Editing an antibody Fv against a Providencia BIG2 domain-containing protein

The starting design is an antibody Fv that sits on a BIG2 domain-containing protein from Providencia, mostly through its heavy chain (HC), with the light chain (LC) at the edge. All structures and outcomes here come from computational prediction, and none has been measured in an assay.

Target, possibly one domain of the full protein: MPVSELTIDKPIATGVVGEVILLNLTLTPANASNQNATWKSSDTAKATVNTAGKVTLKAAGKVTITATVDDVTVNSVITINEKANNG

Starting design: VH: EVQLVQSGAEVKKPGSSVKVSCKASGYTFTNSSMHWVRQAPGQGLEWIGEIIVSKGIINYNQKFKDRATLTVDKSTSTAYMELSSLRSEDTAVYYCARDDLYRPGPNYFDIWGQGTLVTVSS VL: DIQMTQSPSSVSASVGDRVTITCKASQGIDDQLAWYQQKPGKSPKLLIYAAGNLYSGVPSRFSDSGSGTDFTLTISSLQPEDFATYFCQQDDTAPLTFGGGTKVEIK

Computed backbone of the complex, before any changes:
């Protein structure tokens, strides 16, 4: 049964360099098993994403993380801030 | 205290199936993905796939997609790997390993089960 | 699939020696590399993740360097408990793949 609807818990997010943002997908139908998700980062120098939707924030800027299941896509737009500089 | 405890060794005939269990304790099971990796005698490590515990979403190595089934039981904090249509090449130690989804970095396995030897012989 | 080629396949060294293990990826994997130690009959143990991040409780004599395709694990002063097989692992592209291993033997 192919996925007919895909949603993401954080379509917009903000984080700090060195942090993790976990992006959770909800698939319809919910009982579809073996639903391989493909994740992409628009800029791997700013953020990488693993096979589970774990986003590691590497450098300041804006990045779009895209998840695809059965040709259905969703995005998360993440704004990454530098760590506070305590001089 | 954080540990993964796997079911005991199994001897199977070609064409049968095996189901290996992996019970997690000492951490929040739903904060992780569970990976399955095997090691044939004298050989390296081969990834079978992962299950994202909170959602039950599975990413398979395509080599195993048609024969492997990954499941979880959240109520018992237990992950399962079932491999069907066994053949002699499937003789290996099967490991479960977790990736913490709240720790930075790619998939890296900080906790491994002790391994389950599955022997396939006629 | 990304192939991970380790060298050497084995090394014989004395306590106190500096040991270097190389891992090559067949295509660029950025810093998406982990190193594991495995002793006979035991499961692997994580040493280093995401190139350069020492896992909790791992002695500081372990380090790595590299990015892209060429990576090196270094044991700065070999101890008797370091006698083991070491594997690299990439997580840039599924399926996740491991190097063939390097056996470190104590003279």
């Amino acid at each position: 049964m192919p996925v007919s609807e895909l949603t993401i818990d954080k379509p917009i997010a903000t984080g700090v360099v060195g942090e993790v943002i976990l992006l959770n997908l909800t698939l319809t139908p919910a009982n579809a098993s073996n639903q391989n998700a493909t994740w992409k980062s628009s800029d791997t120098a700013k953020a990488t994403v693993n096979t589970a939707g774990k986003v590691t924030l590497k450098a300041a800027g804006k990045v779009t993380i895209t998840a695809t299941v059965d040709d259905v896509t969703v995005n998360s737009v993440i704004t990454i801030n530098e760590k506070a500089n305590n001089g | 205290e954080v540990q993964l405890v796997q079911s005991g060794a199994e001897v199977k005939k070609p064409g049968s199936s095996v189901k290996v269990s992996c019970k997690a304790s000492g951490y929040t099971f739903t904060n992780s993905s569970m990976h399955w990796v095997r090691q044939a005698p004298g050989q390296g490590l081969e990834w079978i796939g992962e299950i994202i515990v909170s959602k039950g979403i599975i990413n398979y190595n395509q080599k195993f997609k048609d024969r492997a089934t990954l499941t979880v039981d959240k109520s018992t904090s237990t992950a399962y790997m079932e491999l069907s249509s066994l053949r002699s090449e499937d003789t290996a130690v099967y490991y479960c390993a977790r990736d913490d989804l709240y720790r930075p970095g790619p998939n890296y396995f900080d906790i491994w089960g002790q391994g389950t030897l599955v022997t396939v012989s006629s | 699939d990304i192939q991970m080629t380790q060298s050497p396949s084995s090394v014989s060294a004395s306590v106190g020696d500096r040991v270097t293990i190389t891992c090559k990826a067949s295509q660029g994997i950025d810093d998406q590399l982990a190193w594991y130690q495995q002793k006979p009959g035991k499961s692997p143990k994580l040493l280093i993740y995401a190139a350069g991040n020492l896992y909790s409780g791992v002695p500081s004599r372990f380090s790595d360097s590299g990015s892209g395709t060429d990576f090196t694990l270094t044991i700065s002063s070999l101890q008797p408990e370091d006698f083991a097989t070491y594997f690299c692992q990439q997580d840039d592209t599924a399926p996740l793949t491991f190097g063939g291993g390097t056996k470190v033997e104590i003279k």

Numbering runs sequentially along each chain, without an antibody numbering scheme. Binder residues are marked HC or LC, and unmarked residues belong to the target.

HC CDR-H3 lies against the target's strands, making backbone hydrogen bonds to Lys54 and Thr56 and covering Val20 and Leu22. HC Asp99 forms a salt bridge with Lys54, and both it and HC Asn107 hydrogen-bond to Asn50. HC CDR-H2 meets Leu27 and the loop residues Ala37, Thr51 and Ala52, while LC Asp31 pairs with Lys58. Each variant is built on, and compared with, the best design so far, which I call the working design.

With HC E50A and LC D31G, predicted binding is much weaker. HC Glu50 had hydrogen-bonded to target Thr51, and LC Asp31 had supplied the salt bridge to Lys58. Neither replacement has a side chain capable of those interactions, and the variant cannot be placed reliably on the target. Either loss could be responsible.

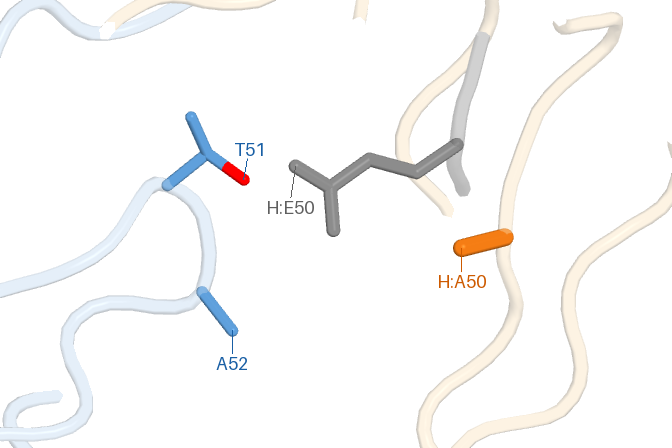
HC E50A beside target Thr51 and Ala52, with the old side chain gray, the new one orange and target residues blue. These views use one predicted model apiece and draw its polar contacts as dashes; the text goes by what most predictions agree on, which may be fewer bonds.

The variant combining HC S54T and LC A94H is predicted to bind far worse. HC Ser54 had no consistent target contact, LC Ala94 only grazed Thr51, and no dependable binding arrangement emerges after the edits. A histidine might crowd the area around Thr51, but such faint starting contacts do not establish a cause.

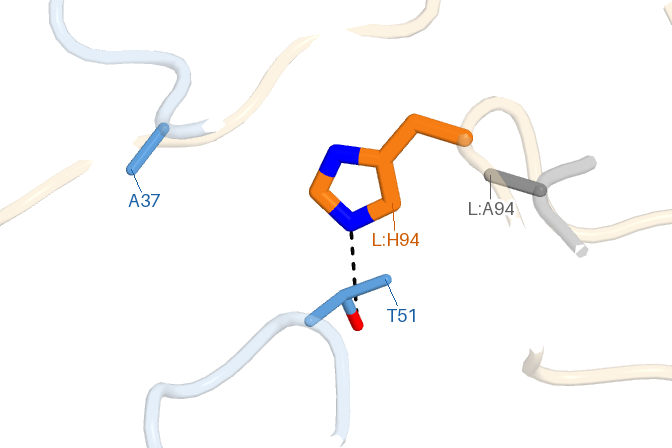
LC A94H with target Ala37 and Thr51.

HC N59Q/Y102I makes the modelled interaction much weaker. HC Asn59 had hydrogen-bonded to the backbone of target Ala37 and Thr51, while HC Tyr102 rested against Leu22. Glutamine moves the amide out by one carbon, and isoleucine replaces a flat ring with a branched shape. Either could spoil the fit, though the new complex is too uncertain to show how.

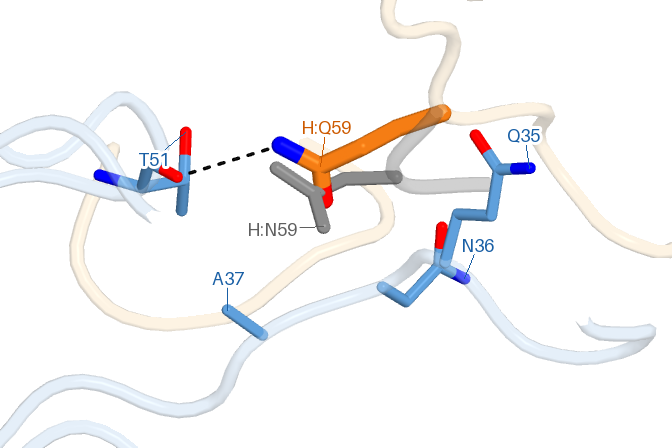
HC N59Q with target Gln35, Asn36, Ala37 and Thr51.

On its own, LC Q32L is predicted to be strongly deleterious. The glutamine in CDR-L1 only brushed target Thr48. The leucine brushes Thr48 and Val49, and LC Asp30 gains contact with Thr44. These contacts do not explain so large a drop.

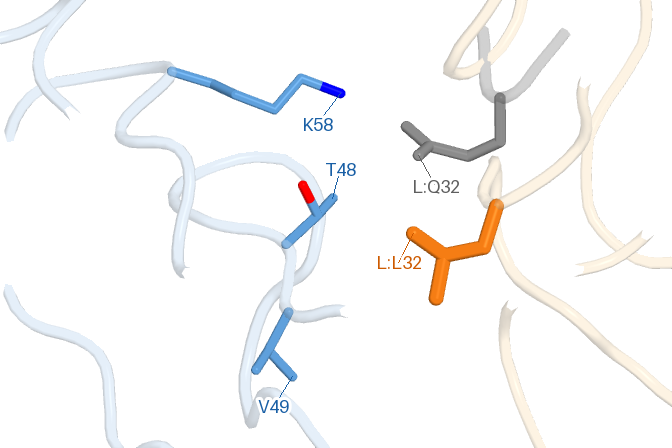
LC Q32L with target Thr48, Val49 and Lys58.

With HC I57Q, predicted binding is stronger. The isoleucine in CDR-H2 lay against target Leu27, whereas the glutamine hydrogen-bonds to the backbone of Gln35. The position lies between a hydrophobic strand residue and a polar loop, and a flexible amide plausibly takes advantage of a backbone group that isoleucine cannot satisfy. This variant becomes the working design.

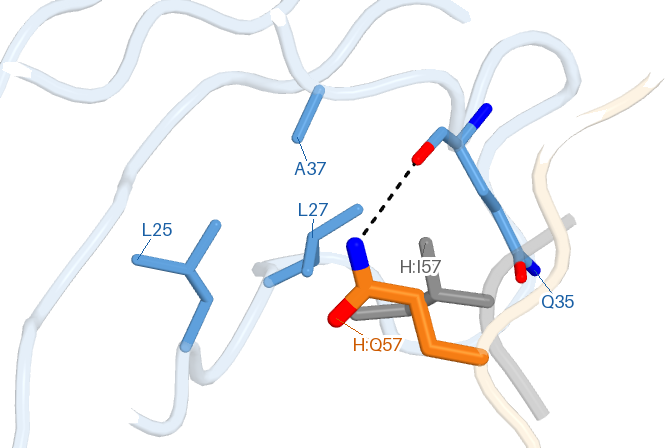
HC I57Q with target Leu25, Leu27, Gln35 and Ala37.

HC N107D, in CDR-H3, is predicted to bind worse. The aspartate keeps the asparagine's hydrogen bonds to target Asn50 and Thr51 and its packing against Asn50. Elsewhere, HC Lys55 gains contact with Asn24, but HC Asp99 loses its bond to Asn50 and HC Pro106 its backbone bond to Lys54. My inference is that, in this version of the loop, another negative charge near HC Asp99 disturbs the neighbours. The edit is set aside.

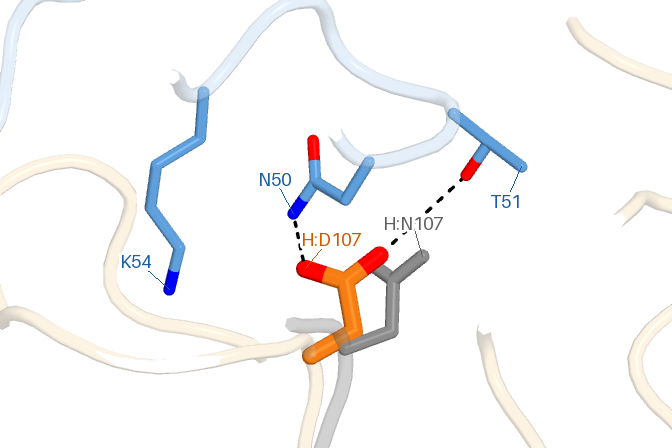
HC N107D with target Asn50, Thr51 and Lys54.

For HC P104M/N107S, the modelled interaction gets much weaker. The methionine keeps the proline's contact with target Val20 and also reaches Gly18. The serine still bonds to Asn50, but gives up the packing there and the bond to Thr51, and the HC Pro106 backbone lets go of Lys54. The extra reach apparently cannot make up for a less well seated loop, although the two edits cannot be separated.

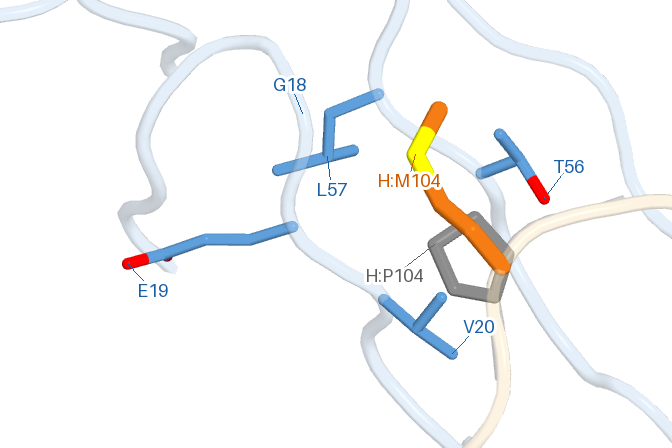
HC P104M with target Gly18, Val20 and Thr56.

Predicted binding is far weaker with HC N59S/L101F. Serine, shorter than asparagine, loses the bonds to the target backbone at Ala37 and Thr51 and only skims Asn36 and Ala37. Phenylalanine covers Leu22 and Ala52 as the leucine did, but HC Tyr102 comes off Leu22 and HC Pro106 loses its backbone bond to Lys54. The larger ring may be displacing its neighbours. New peripheral contacts, HC Lys55 with Asn24 and LC Asp30 with Thr44, do not rescue the pair.

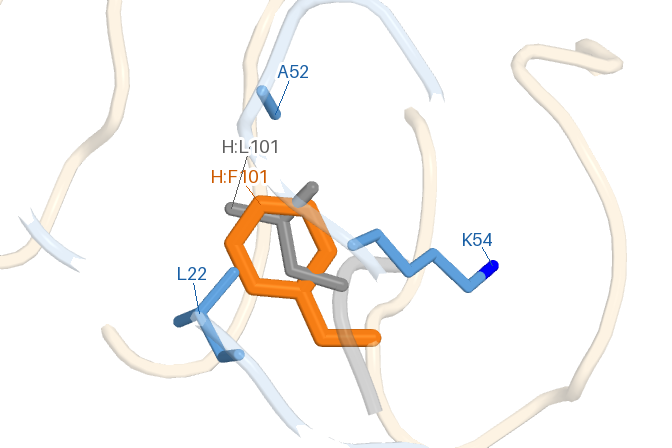
HC L101F with target Leu22, Ala52 and Lys54.

HC P106G is predicted to be beneficial. Glycine makes the same backbone hydrogen bond to target Lys54 as proline did, and HC Lys55 picks up Asn24. That gain also appears in variants that fare worse, so it is a poor explanation by itself. Possibly removing the proline ring lets CDR-H3 settle against the strand with less strain. The working design now carries HC I57Q/P106G.

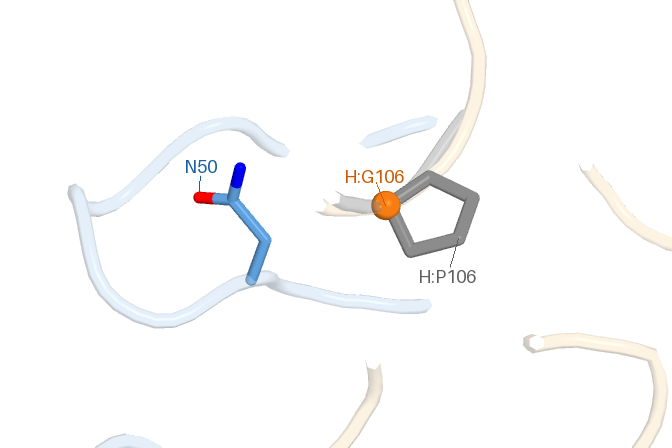
HC P106G with target Asn50.

The modelled interaction gets weaker with HC N59I. In the working design, the asparagine lies against target Asn36 and bonds to the backbone of Ala37 and Thr51. Isoleucine is similar in size but has no polar side-chain atoms, and makes only glancing contact with Asn36 and Thr51. Because this edit comes alone, it is direct support for keeping the asparagine, probably for its hydrogen bonds.

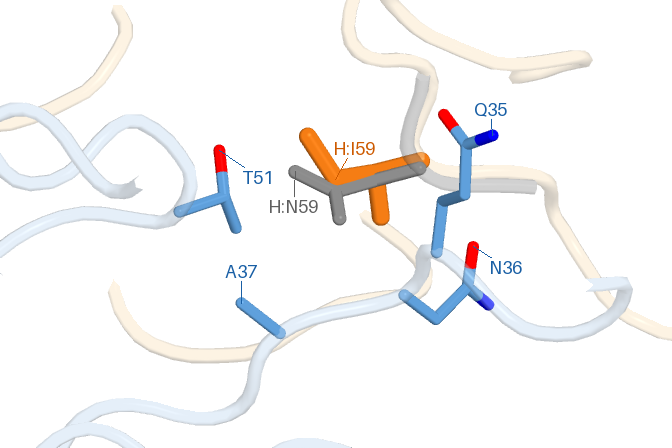
HC N59I with target Gln35, Asn36, Ala37 and Thr51.

HC Y102F/N107D leaves predicted binding about the same. Phenylalanine sits on target Leu22 as tyrosine did, suggesting that this contact does not need the hydroxyl. The aspartate retains the asparagine's interactions with Asn50 and Thr51, and adds packing against Thr51 and a bond to its backbone. The earlier penalty for HC N107D is not seen, which could reflect either HC Gly106 or the accompanying phenylalanine. The working design is unchanged.

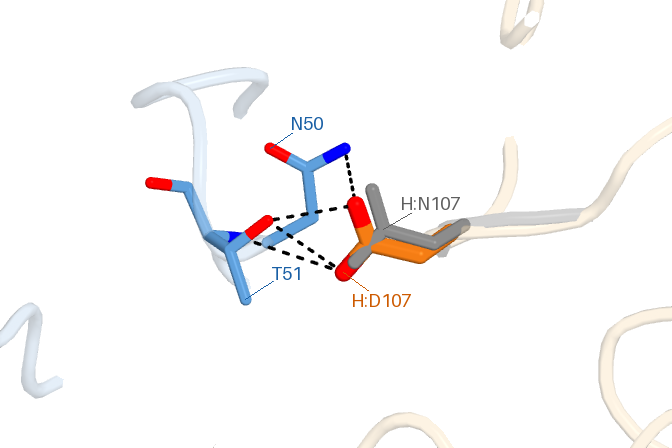
HC N107D with target Asn50 and Thr51.

The HC D99N/Y102F variant is predicted to be neutral. HC Asn99 keeps the hydrogen bond to target Asn50 and replaces the salt bridge to Lys54 with a hydrogen bond, while the phenylalanine again covers Leu22. The charge seems dispensable here. That is chemically reasonable, since the cost of stripping water from charged groups can cancel much of their attraction. This variant is not carried forward.

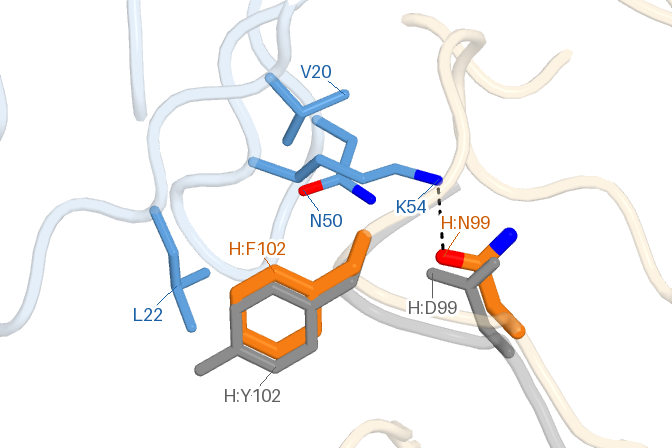
HC D99N/Y102F with target Val20, Leu22, Asn50 and Lys54.

Together, HC L101D and LC L96D are predicted to be severely deleterious. HC Leu101 had rested on target Leu22, and LC Leu96 in CDR-L3 had lightly touched Thr51. No trustworthy bound structure results. Putting a carboxylate against a hydrophobic side chain is a likely cost, and the LC edit may also disturb packing between the antibody's own chains.

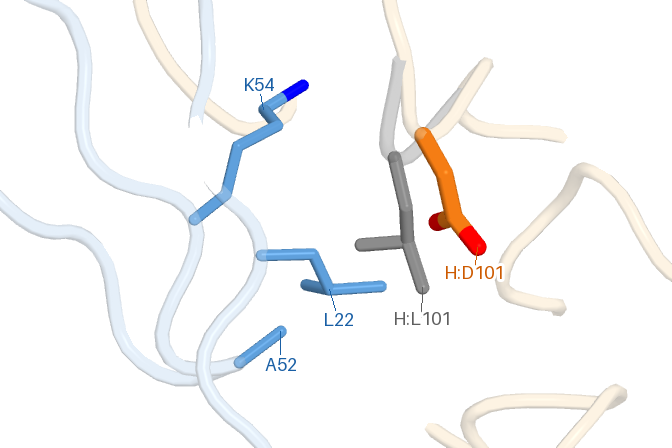
HC L101D with target Leu22, Ala52 and Lys54.

With HC N107G and LC D91T, the modelled interaction is essentially unchanged. Glycine gives up the bonds to target Asn50 and Thr51, leaving faint contact with Asn50 and Lys54, and HC Gly105 loses its backbone bond to Lys54. LC Thr91 just reaches Asn50, where the aspartate had no stable contact. The contacts do not explain why these losses are tolerated, though removing the LC charge might offset them. Neither edit is kept.

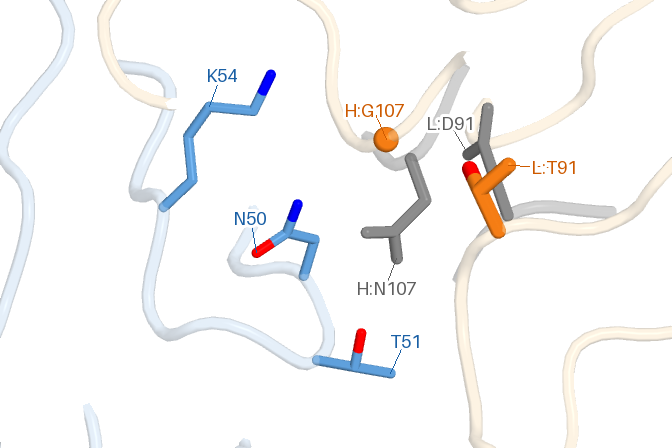
HC N107G and LC D91T with target Asn50, Thr51 and Lys54.

HC D99N/N107D is predicted to bind better. HC Asn99 hydrogen-bonds to target Asn50 and Lys54, giving up the salt bridge. HC Asp107 keeps the asparagine's contacts with Asn50 and Thr51, and additionally presses against Thr51 and bonds to its backbone.

Each edit was neutral when paired with HC Y102F, so the benefit seems to depend on combining them, although the retained tyrosine is another difference. In effect, the pair moves a negative charge along the loop. One reading is that a carboxylate suits the Thr51 site best when a second one is not also approaching Asn50. Both edits join the working design.

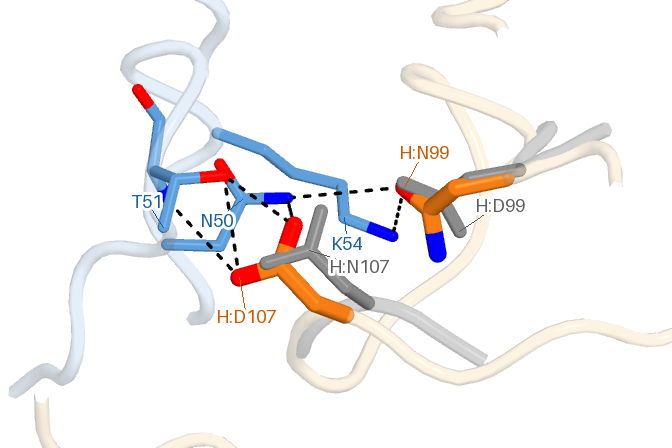
HC D99N/N107D with target Asn50, Thr51 and Lys54.

Predicted binding holds roughly level with HC Q57F. By this stage the glutamine has only light contact with target Leu25, Leu27 and Gln35, without its earlier hydrogen bond. Phenylalanine packs against all of these and Ala37. There is evidently room for a ring, but the broader contact brings no clear benefit, and the glutamine stays.

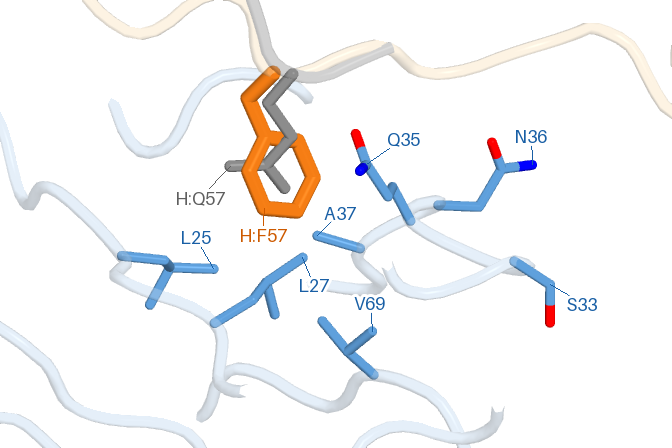
HC Q57F with target Leu25, Leu27, Gln35 and Ala37.

HC H35P/N99H is predicted to bind much worse. HC His35 in CDR-H1 had grazed target Thr51, and the proline makes no lasting contact. HC His99 keeps the bonds to Asn50 and Lys54 and adds packing against Lys54. Elsewhere, HC Glu50 loses its bond to Thr51, and HC Asn59 loses both its contact with Asn36 and its bond to the Ala37 backbone. LC Asp30 and LC Ala94 gain contact with Thr44 and Thr51, respectively. Proline may distort the strand that supports CDR-H2, or the bulkier histidine may shift the Fv. Both edits are dropped.

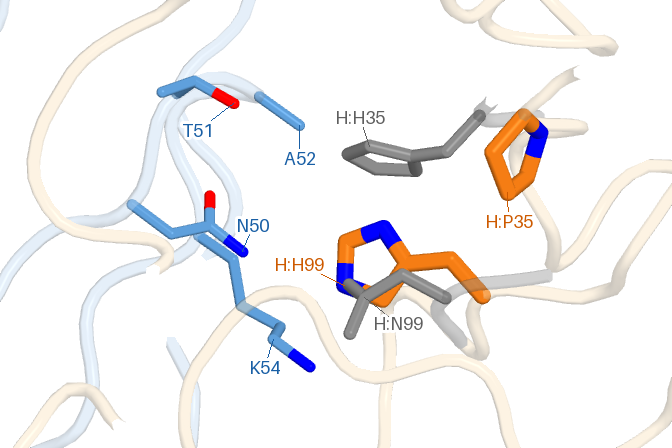
HC H35P/N99H with target Asn50, Thr51, Ala52 and Lys54.

The best design overall carries HC I57Q/D99N/P106G/N107D with the original LC. Its predicted binding is much stronger than that of the starting design, and its interface is modelled with confidence.

Final design: VH: EVQLVQSGAEVKKPGSSVKVSCKASGYTFTNSSMHWVRQAPGQGLEWIGEIIVSKGQINYNQKFKDRATLTVDKSTSTAYMELSSLRSEDTAVYYCARNDLYRPGGDYFDIWGQGTLVTVSS VL: DIQMTQSPSSVSASVGDRVTITCKASQGIDDQLAWYQQKPGKSPKLLIYAAGNLYSGVPSRFSDSGSGTDFTLTISSLQPEDFATYFCQQDDTAPLTFGGGTKVEIK

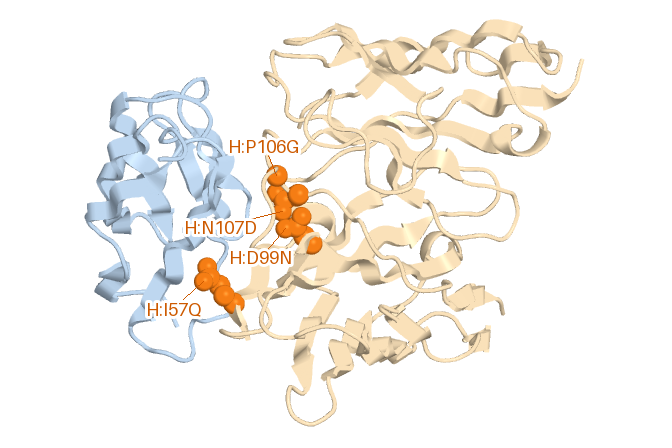
The whole final complex, with the target pale blue, the binder pale orange and side chains that differ from the start shown as orange spheres.

For this target, the predictions favor a polar network around Asn50, Thr51 and Lys54, with hydrophobic cover beside it. In CDR-H3, that means a backbone able to bond to Lys54 and Thr56, glycine over proline at HC 106, and a neutral amide at HC 99 paired with aspartate at HC 107. HC Leu101, an aromatic ring at HC 102 and HC Pro104 cover Leu22 and Val20.

In CDR-H2, they favor asparagine at HC 59 for bonding to the target backbone, alongside HC Glu50 at Thr51 and HC Ile52 at Ala52. HC 57 is more permissive, with glutamine preferred to isoleucine and phenylalanine doing about as well as glutamine. The LC edge stays polar, with LC Asp30 at Thr44, LC Asp31 at Lys58 and glutamine over leucine at LC 32.

The predictions argue against replacing HC Asn59, and give no reason to put aspartate at both HC 99 and HC 107. On the less certain evidence of paired edits, they also disfavor charge against Leu22, proline at HC 35, extra bulk at LC 94 and removing the acids at HC 50 and LC 31. Added peripheral contacts do not improve the modelled interaction when central hydrogen bonds are lost along the way.